# Designing a minibinder for a Pedobacter hemagglutinin

The starting design was a 68-residue minibinder that laid two helices against a hemagglutinin from Pedobacter. All structures and binding effects described here are computational predictions, not measurements.

Target sequence: MIDSIVLQPLRNGEYIQFLTDTLNTVLKNDPDDLNVRAQYDLLRTATDDIEKLFKISQASLVTKEIEAIDARRDQAINGITFLVQGYTYSTDANINKQAKILAAHLNLFGTGIAKDNYLSETTTLRNIINDWNTKAELQTAVSELNLTDWKKELEQANNEFSDAYAKRNEELATAPAEKLRALRNSANEVYYKLRNRLNSNLDISDGAEPWASTINLLNQTITNYNTLLNRRGVVEADGEQPSSPMG

Starting design: MRPGESRRAWLRRLRNARQRAYEGLMNYKAAIRQLASGDDGWVTEATVEDALAAYQKYLGEFLQVLSE

Structure prediction before any mutation:
Amino acid sequence: MIDSIVLQPLRNGEYIQFLTDTLNTVLKNDPDDLNVRAQYDLLRTATDDIEKLFKISQASLVTKEIEAIDARRDQAINGITFLVQGYTYSTDANINKQAKILAAHLNLFGTGIAKDNYLSETTTLRNIINDWNTKAELQTAVSELNLTDWKKELEQANNEFSDAYAKRNEELATAPAEKLRALRNSANEVYYKLRNRLNSNLDISDGAEPWASTINLLNQTITNYNTLLNRRGVVEADGEQPSSPMG
Amino acid sequence: MRPGESRRAWLRRLRNARQRAYEGLMNYKAAIRQLASGDDGWVTEATVEDALAAYQKYLGEFLQVLSE
């Protein structure tokens, strides 16, 4: 069966490349032999349309102002990280315990991932703050370490970045950007039709070739993109997901 | 199950519908995060509305298959 992927967090360039990689994998075994020619052709057309429009919209819109607003957030999270690390050396048993709780939680988001772009940082910080606001153990740790004002500063700085970035992009957005949204929605539907037909053909054939090898390659591609998204902190780690949230 | 449908064919349809409903939910949650964070400037309220509508559609399809 083809693995799940959450497509929404893929940036437009990454989304186009994912669909292209999917199409090229299907093409290796001839879409007619896979009994997906109609779905392949629809997805190829949808992907080409997105790619054409994306090239038109590729004017760089990132500015020095966005970088400056980001610096406040970086300062807040770096300060919190340093304080939590410092508290792990406390000889007070309660402070040490609470520091270890926060350190373990922060490690879920940042230990294995280089923060090489500030956009993925916003989502990571949002998730950290949401957990600190909603999980009893984390609420207690923040309060016991006197980090409530630091949390408020981080939240405020991240919200101000989010607001400024969204406002800047609305001002710079054009009809191509809205058209790209509509084209992605349509391409998602075509992708799901292709996937569902490949999954069904695999089951109908009792796992025969050429479906088995094609689906294994598609799952390698999906793993690569899910790893990218996990390192960016926009999807849950695989080990923490339920095997099936719906049943 | 539909009249005349095998249990295997019904389970195939159920698995596909469940997978799409799950991804629809995760896409909707991701769109909310993207809008709130501002990191992805191409994401707007329209994006979140579209993701919600898609999730509701996929959930409805999953529940329909499940109830057969």
């Amino acid at each position: 069966m083809i693995d799940s992927i959450v497509l929404q967090p893929l940036r437009n360039g990454e989304y186009i490349q994912f669909l292209t990689d999917t199409l090229n994998t299907v093409l290796k075994n001839d879409p007619d032999d896979l009994n997906v020619r109609a779905q392949y052709d629809l997805l190829r057309t949808a992907t080409d349309d997105i790619e054409k429009l994306f090239k038109i919209s590729q004017a760089s819109l990132v500015t020095k102002e966005i970088e400056a607003i980001d610096a406040r957030r970086d300062q807040a999270i770096n300060g919190i990280t340093f304080l939590v690390q410092g508290y792990t050396y406390s000889t007070d048993a309660n402070i040490n315990k609470q520091a270890k709780i926060l350190a373990a939680h922060l490690n879920l988001f940042g230990t294995g991932i280089a923060k090489d772009n500030y956009l993925s940082e916003t989502t990571t910080l949002r998730n950290i703050i949401n957990d600190w606001n909603t999980k009893a153990e984390l609420q207690t740790a923040v309060s016991e370490l006197n980090l409530t004002d630091w949390k408020k500063e981080l939240e405020q700085a991240n919200n101000e970045f989010s607001d400024a970035y969204a406002k800047r992009n609305e001002e710079l957005a054009t009809a191509p950007a809205e058209k790209l949204r509509a084209l992605r929605n349509s391409a998602n539907e075509v992708y799901y039709k292709l996937r569902n037909r490949l999954n069904s053909n695999l089951d109908i054939s009792d796992g025969a070739e050429p479906w088995a090898s094609t689906i294994n390659l598609l799952n390698q591609t999906i793993t690569n993109y899910n790893t990218l998204l996990n390192r960016r902190g926009v999807v849950e780690a695989d080990g923490e997901q339920p095997s099936s949230p719906m049943g | 199950m539909r009249p005349g449908e095998s249990r295997r064919a019904w389970l195939r349809r159920l698995r596909n519908a469940r997978q799409r409903a799950y991804e629809g939910l995760m896409n909707y949650k991701a769109a909310i995060r993207q809008l709130a964070s501002g990191d992805d400037g191409w994401v707007t309220e329209a994006t979140v509305e579209d993701a919600l509508a898609a999730y509701q559609k996929y959930l409805g399809e999953f529940l329909q298959v499940l109830s057969e």

The binder's first helix ran along the target's N-terminal loop, from Met1 to Pro9, and along the helical surface from Tyr192 to Ile204. Its second helix met the target's Arg181, Asn185, Glu189 and Tyr192. Each round was built on the best design so far and compared with it.

## Round 1

Asparagine in place of Gln19 was predicted to be highly detrimental to binding. In the first helix, glutamine had hydrogen-bonded to the target's Ser4, Asn199 and Ile2 backbone while resting against Met1 and Arg195. Asparagine, one carbon shorter, held no lasting contact, and the binder moved. The amide probably needed glutamine's reach.

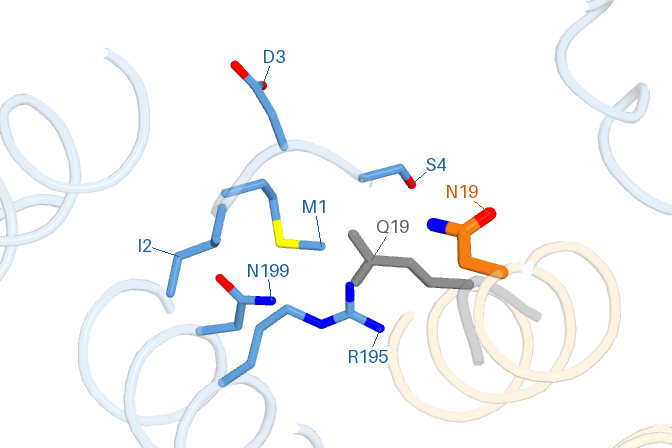
Asparagine (orange) in place of Gln19 (gray), with target residues in blue, including Ile2, Ser4, Arg195 and Asn199. In every panel, a dashed line is a polar contact in that particular model; some don't hold up in repeat predictions, and the text doesn't count them.

## Round 2

Tyrosine in place of Arg8, glutamate in place of Arg12 and glutamine in place of Asn16 were predicted to make a far poorer binder. Both arginines had formed salt bridges with the target's Asp203, and Arg8 also with Asp206. Tyrosine still hydrogen-bonded to Asp203, but glutamate only grazed it. Glutamine kept asparagine's contacts. Losing positive charge beside an acidic patch was a likely cause, though no change was isolated.

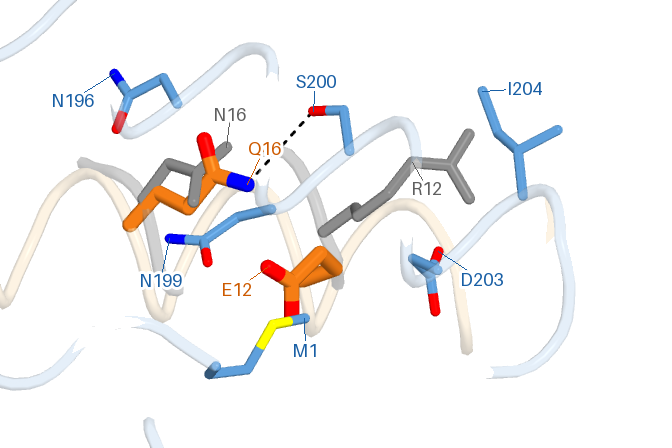
Glutamate in place of Arg12 and glutamine in place of Asn16, with the target's Asn196, Ser200 and Asp203.

## Round 3

Swapping in tryptophan in place of Arg33, proline in place of Ser37 and alanine in place of Asp40 gave much weaker predicted binding. The variant could not be placed reliably on the target. The original residues had made little or no contact, so lost contacts did not explain this. Proline may have disrupted the first helix.

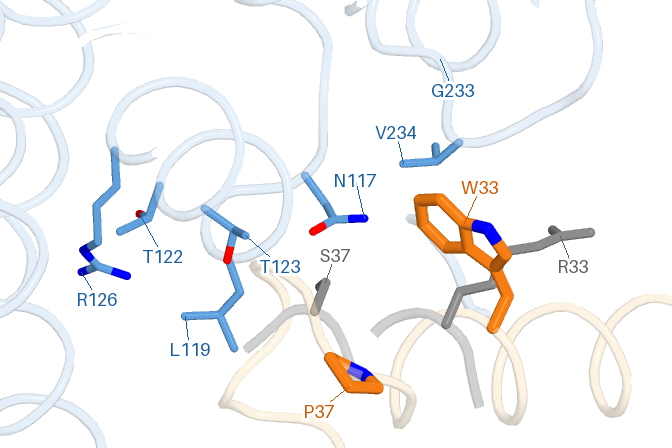
Tryptophan in place of Arg33 and proline in place of Ser37, with target residues including Arg126, Gly233 and Val234.

## Round 4

For predicted binding, aspartate in place of Asn27 was very harmful. Asparagine had linked the target's Leu7 and Gln8 backbone to its Tyr192 through hydrogen bonds. Aspartate kept the backbone bonds but lost the tyrosine. This spot seemed to favor a neutral amide, which can donate hydrogen bonds as well as accept them.

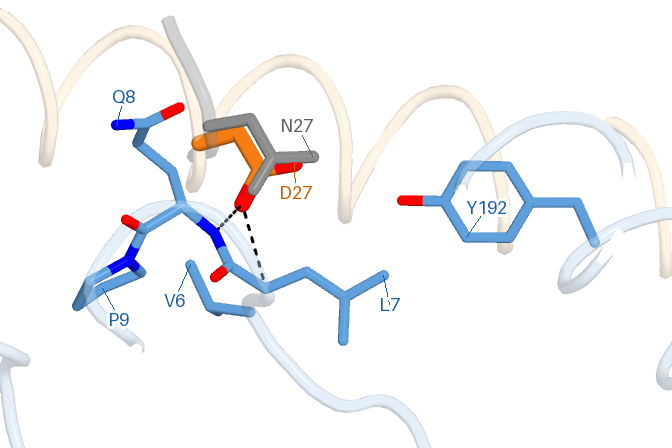
Aspartate in place of Asn27, with the target's Leu7, Gln8 and Tyr192.

## Round 5

Against the best design so far, aspartate in place of Ser37 was predicted to give a poorer binder. Neither side chain stayed in touch with the target from this spot in the first helix. The binder repositioned and its Trp42 met the target's Arg181, but the contacts offered no clear reason for the decline.

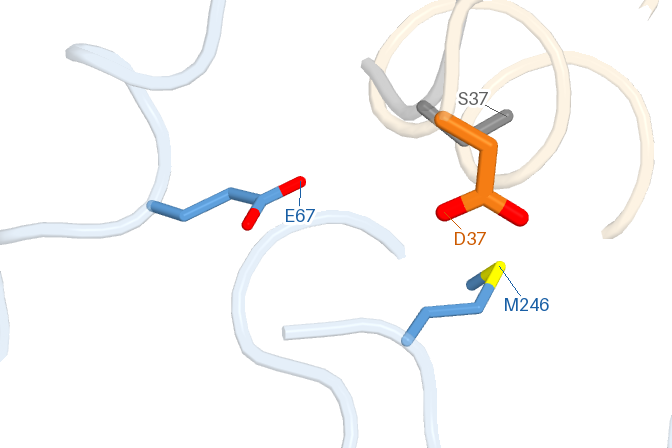
Aspartate in place of Ser37, with the old binder laid onto the new pose and the target's Glu67 and Met246 drawn.

## Round 6

Introducing glycine in place of Ala30, tyrosine in place of Asp50 and tryptophan in place of Leu59 weakened predicted binding. Glycine gave up alanine's fit against the target's Gln8 and Pro9. In the second helix, tyrosine leaned on the target's Asn185 but lost aspartate's hydrogen bond to it and the salt bridge to Arg181. Tryptophan found new contacts along the target's Pro242 to Pro245, while the binder shifted and its Asn27 let go of the target's Tyr192. The added surface apparently did not repay these losses.

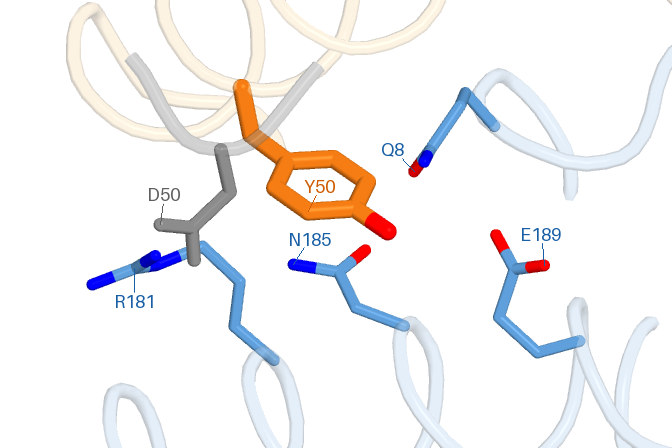
Tyrosine in place of Asp50, with the target's Arg181, Asn185 and Glu189.

## Round 7

In the model, glutamate in place of Arg12, alanine in place of Glu23 and glycine in place of Ala31 were strongly detrimental to binding. No trustworthy complex emerged. The original side chains had formed salt bridges with the target's Asp203 and Arg195 and rested against its Gln8, respectively. Any or all of these losses could have mattered.

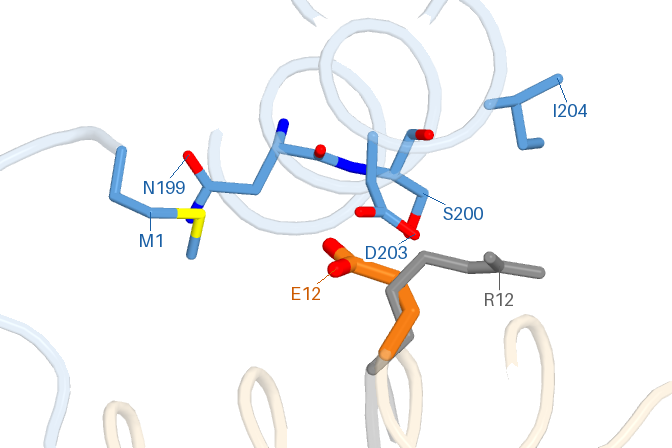
Glutamate in place of Arg12, with the target's Ser200, Asp203 and Ile204.

## Round 8

Lysine in place of Arg12, leucine in place of Ala36 and tyrosine in place of Gly41 were predicted to leave the binder far poorer. Lysine kept the salt bridge to the target's Asp203 but lost arginine's contacts with Ser200 and Ile204. Leucine stayed clear of the target, and tyrosine reached from the binder's loop to the target's Ala173. The binder moved, and its Asn16 lost hold of the target's Asn196 and Ser200. Arginine's broad tip may have offered more than charge, but replacing a loop glycine could also have been costly.

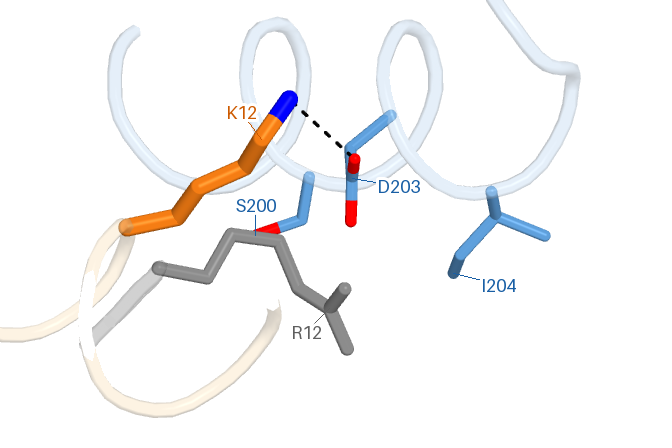
Lysine in place of Arg12, with the target's Ser200, Asp203 and Ile204.

## Round 9

Swapping in isoleucine in place of Arg20 was predicted to make a stronger binder. Both side chains lay against the target's Tyr192. Isoleucine plausibly gave the ring a compact hydrophobic partner while removing a positive charge near the target's Arg195. The binder's Glu23 traded a hydrogen bond to the target's Ile5 backbone for one to Ser4, and its Trp42 reached the target's Arg11. This change was carried forward.

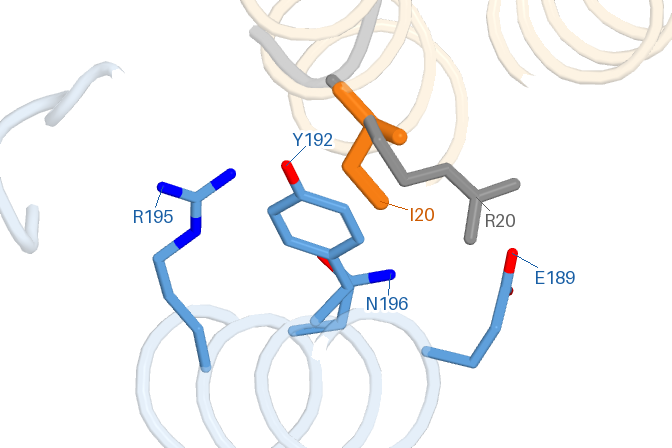
Isoleucine in place of Arg20, with the target's Glu189, Tyr192, Arg195 and Asn196.

## Round 10

As far as predicted binding went, arginine in place of Gln19 was very damaging. It kept the hydrogen bonds to the target's Ile2 backbone and Ser4, but brought a positive charge close to Arg195, where glutamine had rested. Repulsion may have driven the accompanying shift of the binder. With round 1, this suggested a need for both reach and neutrality.

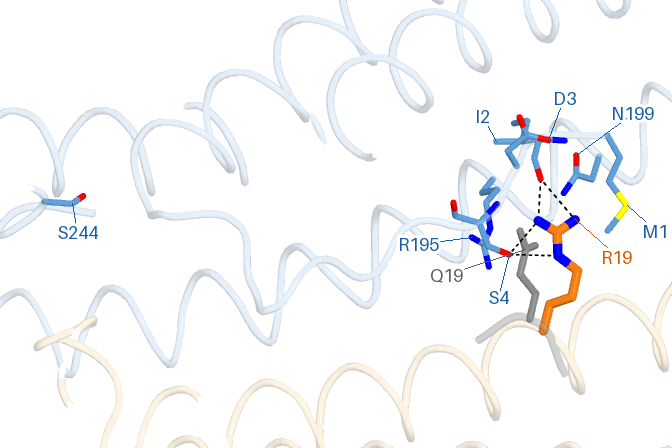
Arginine in place of Gln19, with the target's Met1, Ile2, Ser4 and Arg195.

## Round 11

Compared with the best design so far, lysine in place of Ile20 was predicted to bind less well. Lysine still lay against the target's Tyr192 and even added a salt bridge to Glu189. Both long, positive side chains tried here thus trailed isoleucine, suggesting that hydrophobic fit was worth more than the extra charge pair.

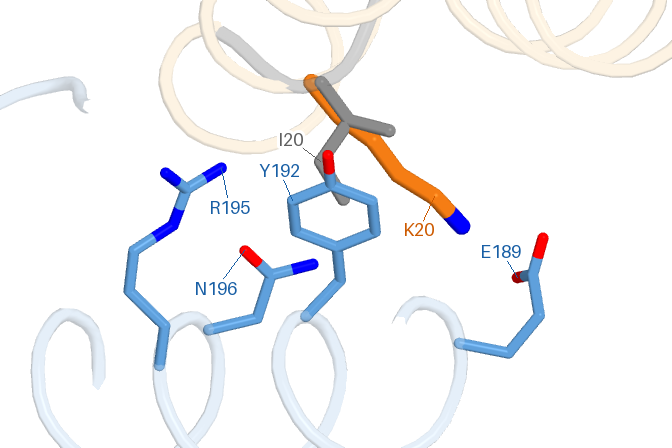
Lysine in place of Ile20, with the target's Glu189, Tyr192 and Arg195.

## Round 12

Putting tryptophan in place of Tyr22 left predicted binding about as strong as before. Tyrosine had rested on the target's Pro242, and the larger ring also covered Ser4, Val6 and Gln241. Next door, the binder's Glu23 switched its hydrogen bond from the target's Ser4 back to the Ile5 backbone. The wider contact brought no clear benefit, and the change was not kept.

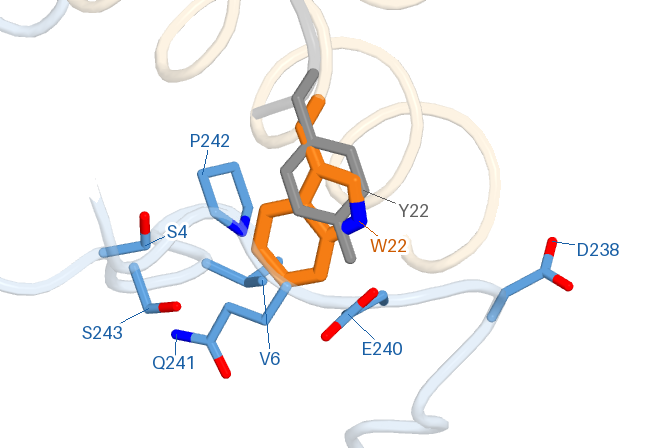
Tryptophan in place of Tyr22, with the target's Ser4, Val6, Gln241 and Pro242.

## Round 13

For modelled binding, glycine in place of Ala46 was roughly neutral. Alanine, in the second helix, had sat against the target's Arg181, which glycine only brushed. The binder shifted, but this small contact seemed dispensable. Alanine was retained.

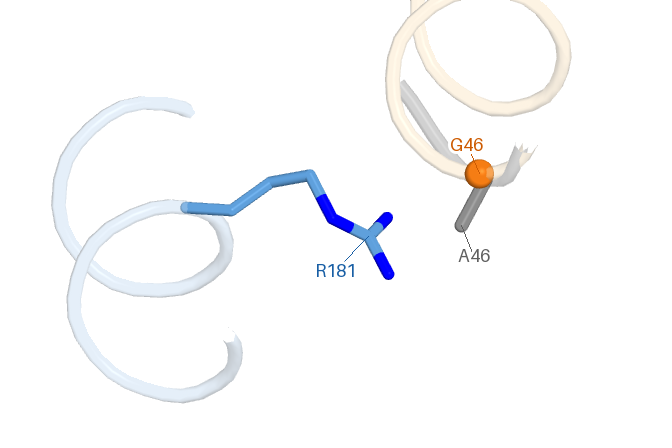
Glycine in place of Ala46, with the target's Arg181.

## Round 14

Lysine in place of Gln19, valine in place of Ile20 and leucine in place of Ala30 were predicted to yield a much poorer binder. Its position on the target was too uncertain to read contacts. Lysine may have been repelled by the target's Arg195, as suspected for arginine in round 10. Less bulk against the target's Tyr192, or crowding at its Gln8 and Pro9, could also have contributed.

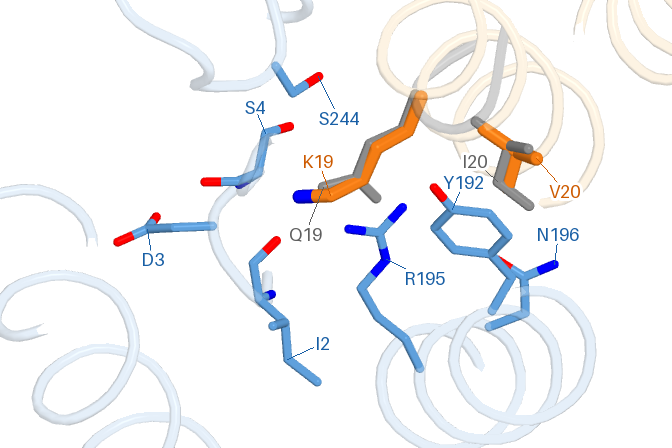
Lysine in place of Gln19 and valine in place of Ile20, laid onto the earlier design's pose, with the target's Ser4, Tyr192 and Arg195.

## Round 15

Swapping in leucine in place of Asn16 gave about equally good predicted binding. Asparagine had hydrogen-bonded to the target's Ser200 and Asn196 backbone, whereas leucine nestled against Asn196 and Asn199. Nonpolar contact apparently compensated for the lost bonds. The change was not adopted in this round.

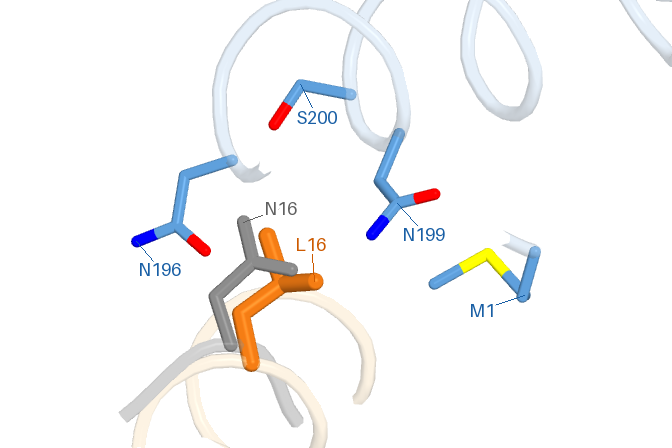
Leucine in place of Asn16, with the target's Asn196, Asn199 and Ser200.

## Round 16

Together, leucine in place of Asn16, tryptophan in place of Tyr22 and isoleucine in place of Lys29 were predicted to benefit binding. Leucine again lay against the target's Asn196 and Asn199, and tryptophan covered its Ser4 and Val6. The binder's Glu23 now hydrogen-bonded to both the target's Ser4 and its Ile5 backbone. Neither residue at binder position 29 made lasting contact with the target. The first two changes had each been neutral alone, so the gain could have come from their combination, an indirect effect of isoleucine, or both. All three were carried forward.

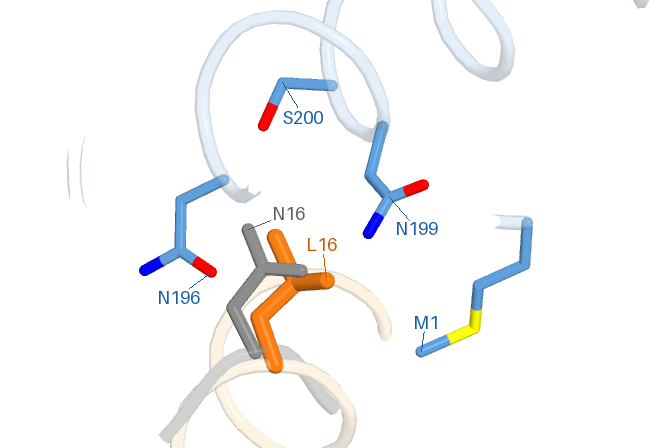
Leucine in place of Asn16, with the target's Met1, Asn196, Asn199 and Ser200.

## Round 17

Against the best design so far, phenylalanine in place of Glu23 was predicted to bind far more weakly. No dependable binding arrangement was found. Glutamate had joined the target's loop to its helix, with hydrogen bonds to Ser4 and the Ile5 backbone and a salt bridge to Arg195. A bulky nonpolar ring can form none of these, which probably explained the result.

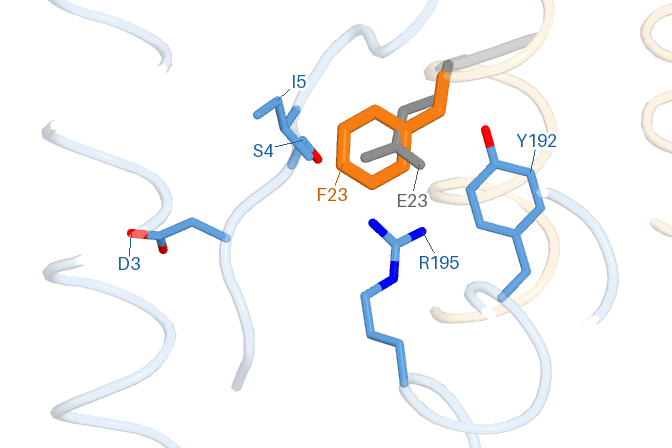
Phenylalanine in place of Glu23, laid onto the earlier design's pose, with the target's Ser4, Ile5 and Arg195.

## The final design

The best design overall came from round 16 and carried Leu16, Ile20, Trp22 and Ile29. It was predicted to bind far better than the starting design, with a confidently modelled interface.

Final sequence: MRPGESRRAWLRRLRLARQIAWEGLMNYIAAIRQLASGDDGWVTEATVEDALAAYQKYLGEFLQVLSE

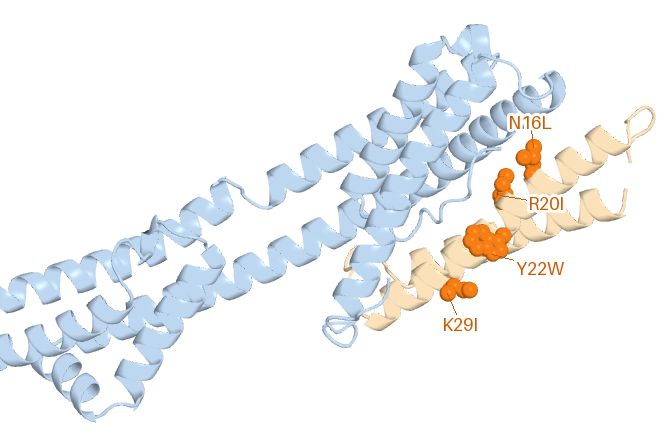
The final complex, with the target in pale blue, the binder in pale orange and the side chains that differ from the start as orange spheres.

## What the target wants from a binder

The predictions favored a precise polar core on the binder's first helix, joining the target's N-terminal loop to its helical surface. That meant a long neutral amide at Gln19, an acid at Glu23 facing the target's Arg195, and a neutral amide at Asn27 between the target's loop backbone and Tyr192. Every single change at these positions was very costly.

Beside this core, the predictions favored hydrophobic isoleucine at binder position 20, against the target's Tyr192. Leu16 and Trp22 were tolerated singly and helped only in the combination that included Ile29. The binder's Arg8 and Arg12 matched the target's acidic patch at Asp203 and Asp206, its Ala30 and Ala31 fitted against the target's Gln8, and its Asp50 paired with the target's Arg181. These looked worth keeping, though they were only altered in groups.

The predictions argued against positive charge at binder positions 19 and 20, a shorter amide at 19, an aromatic ring at 23, and aspartate at 27 or 37. They also gave little reason to add contacts at the expense of the existing polar network.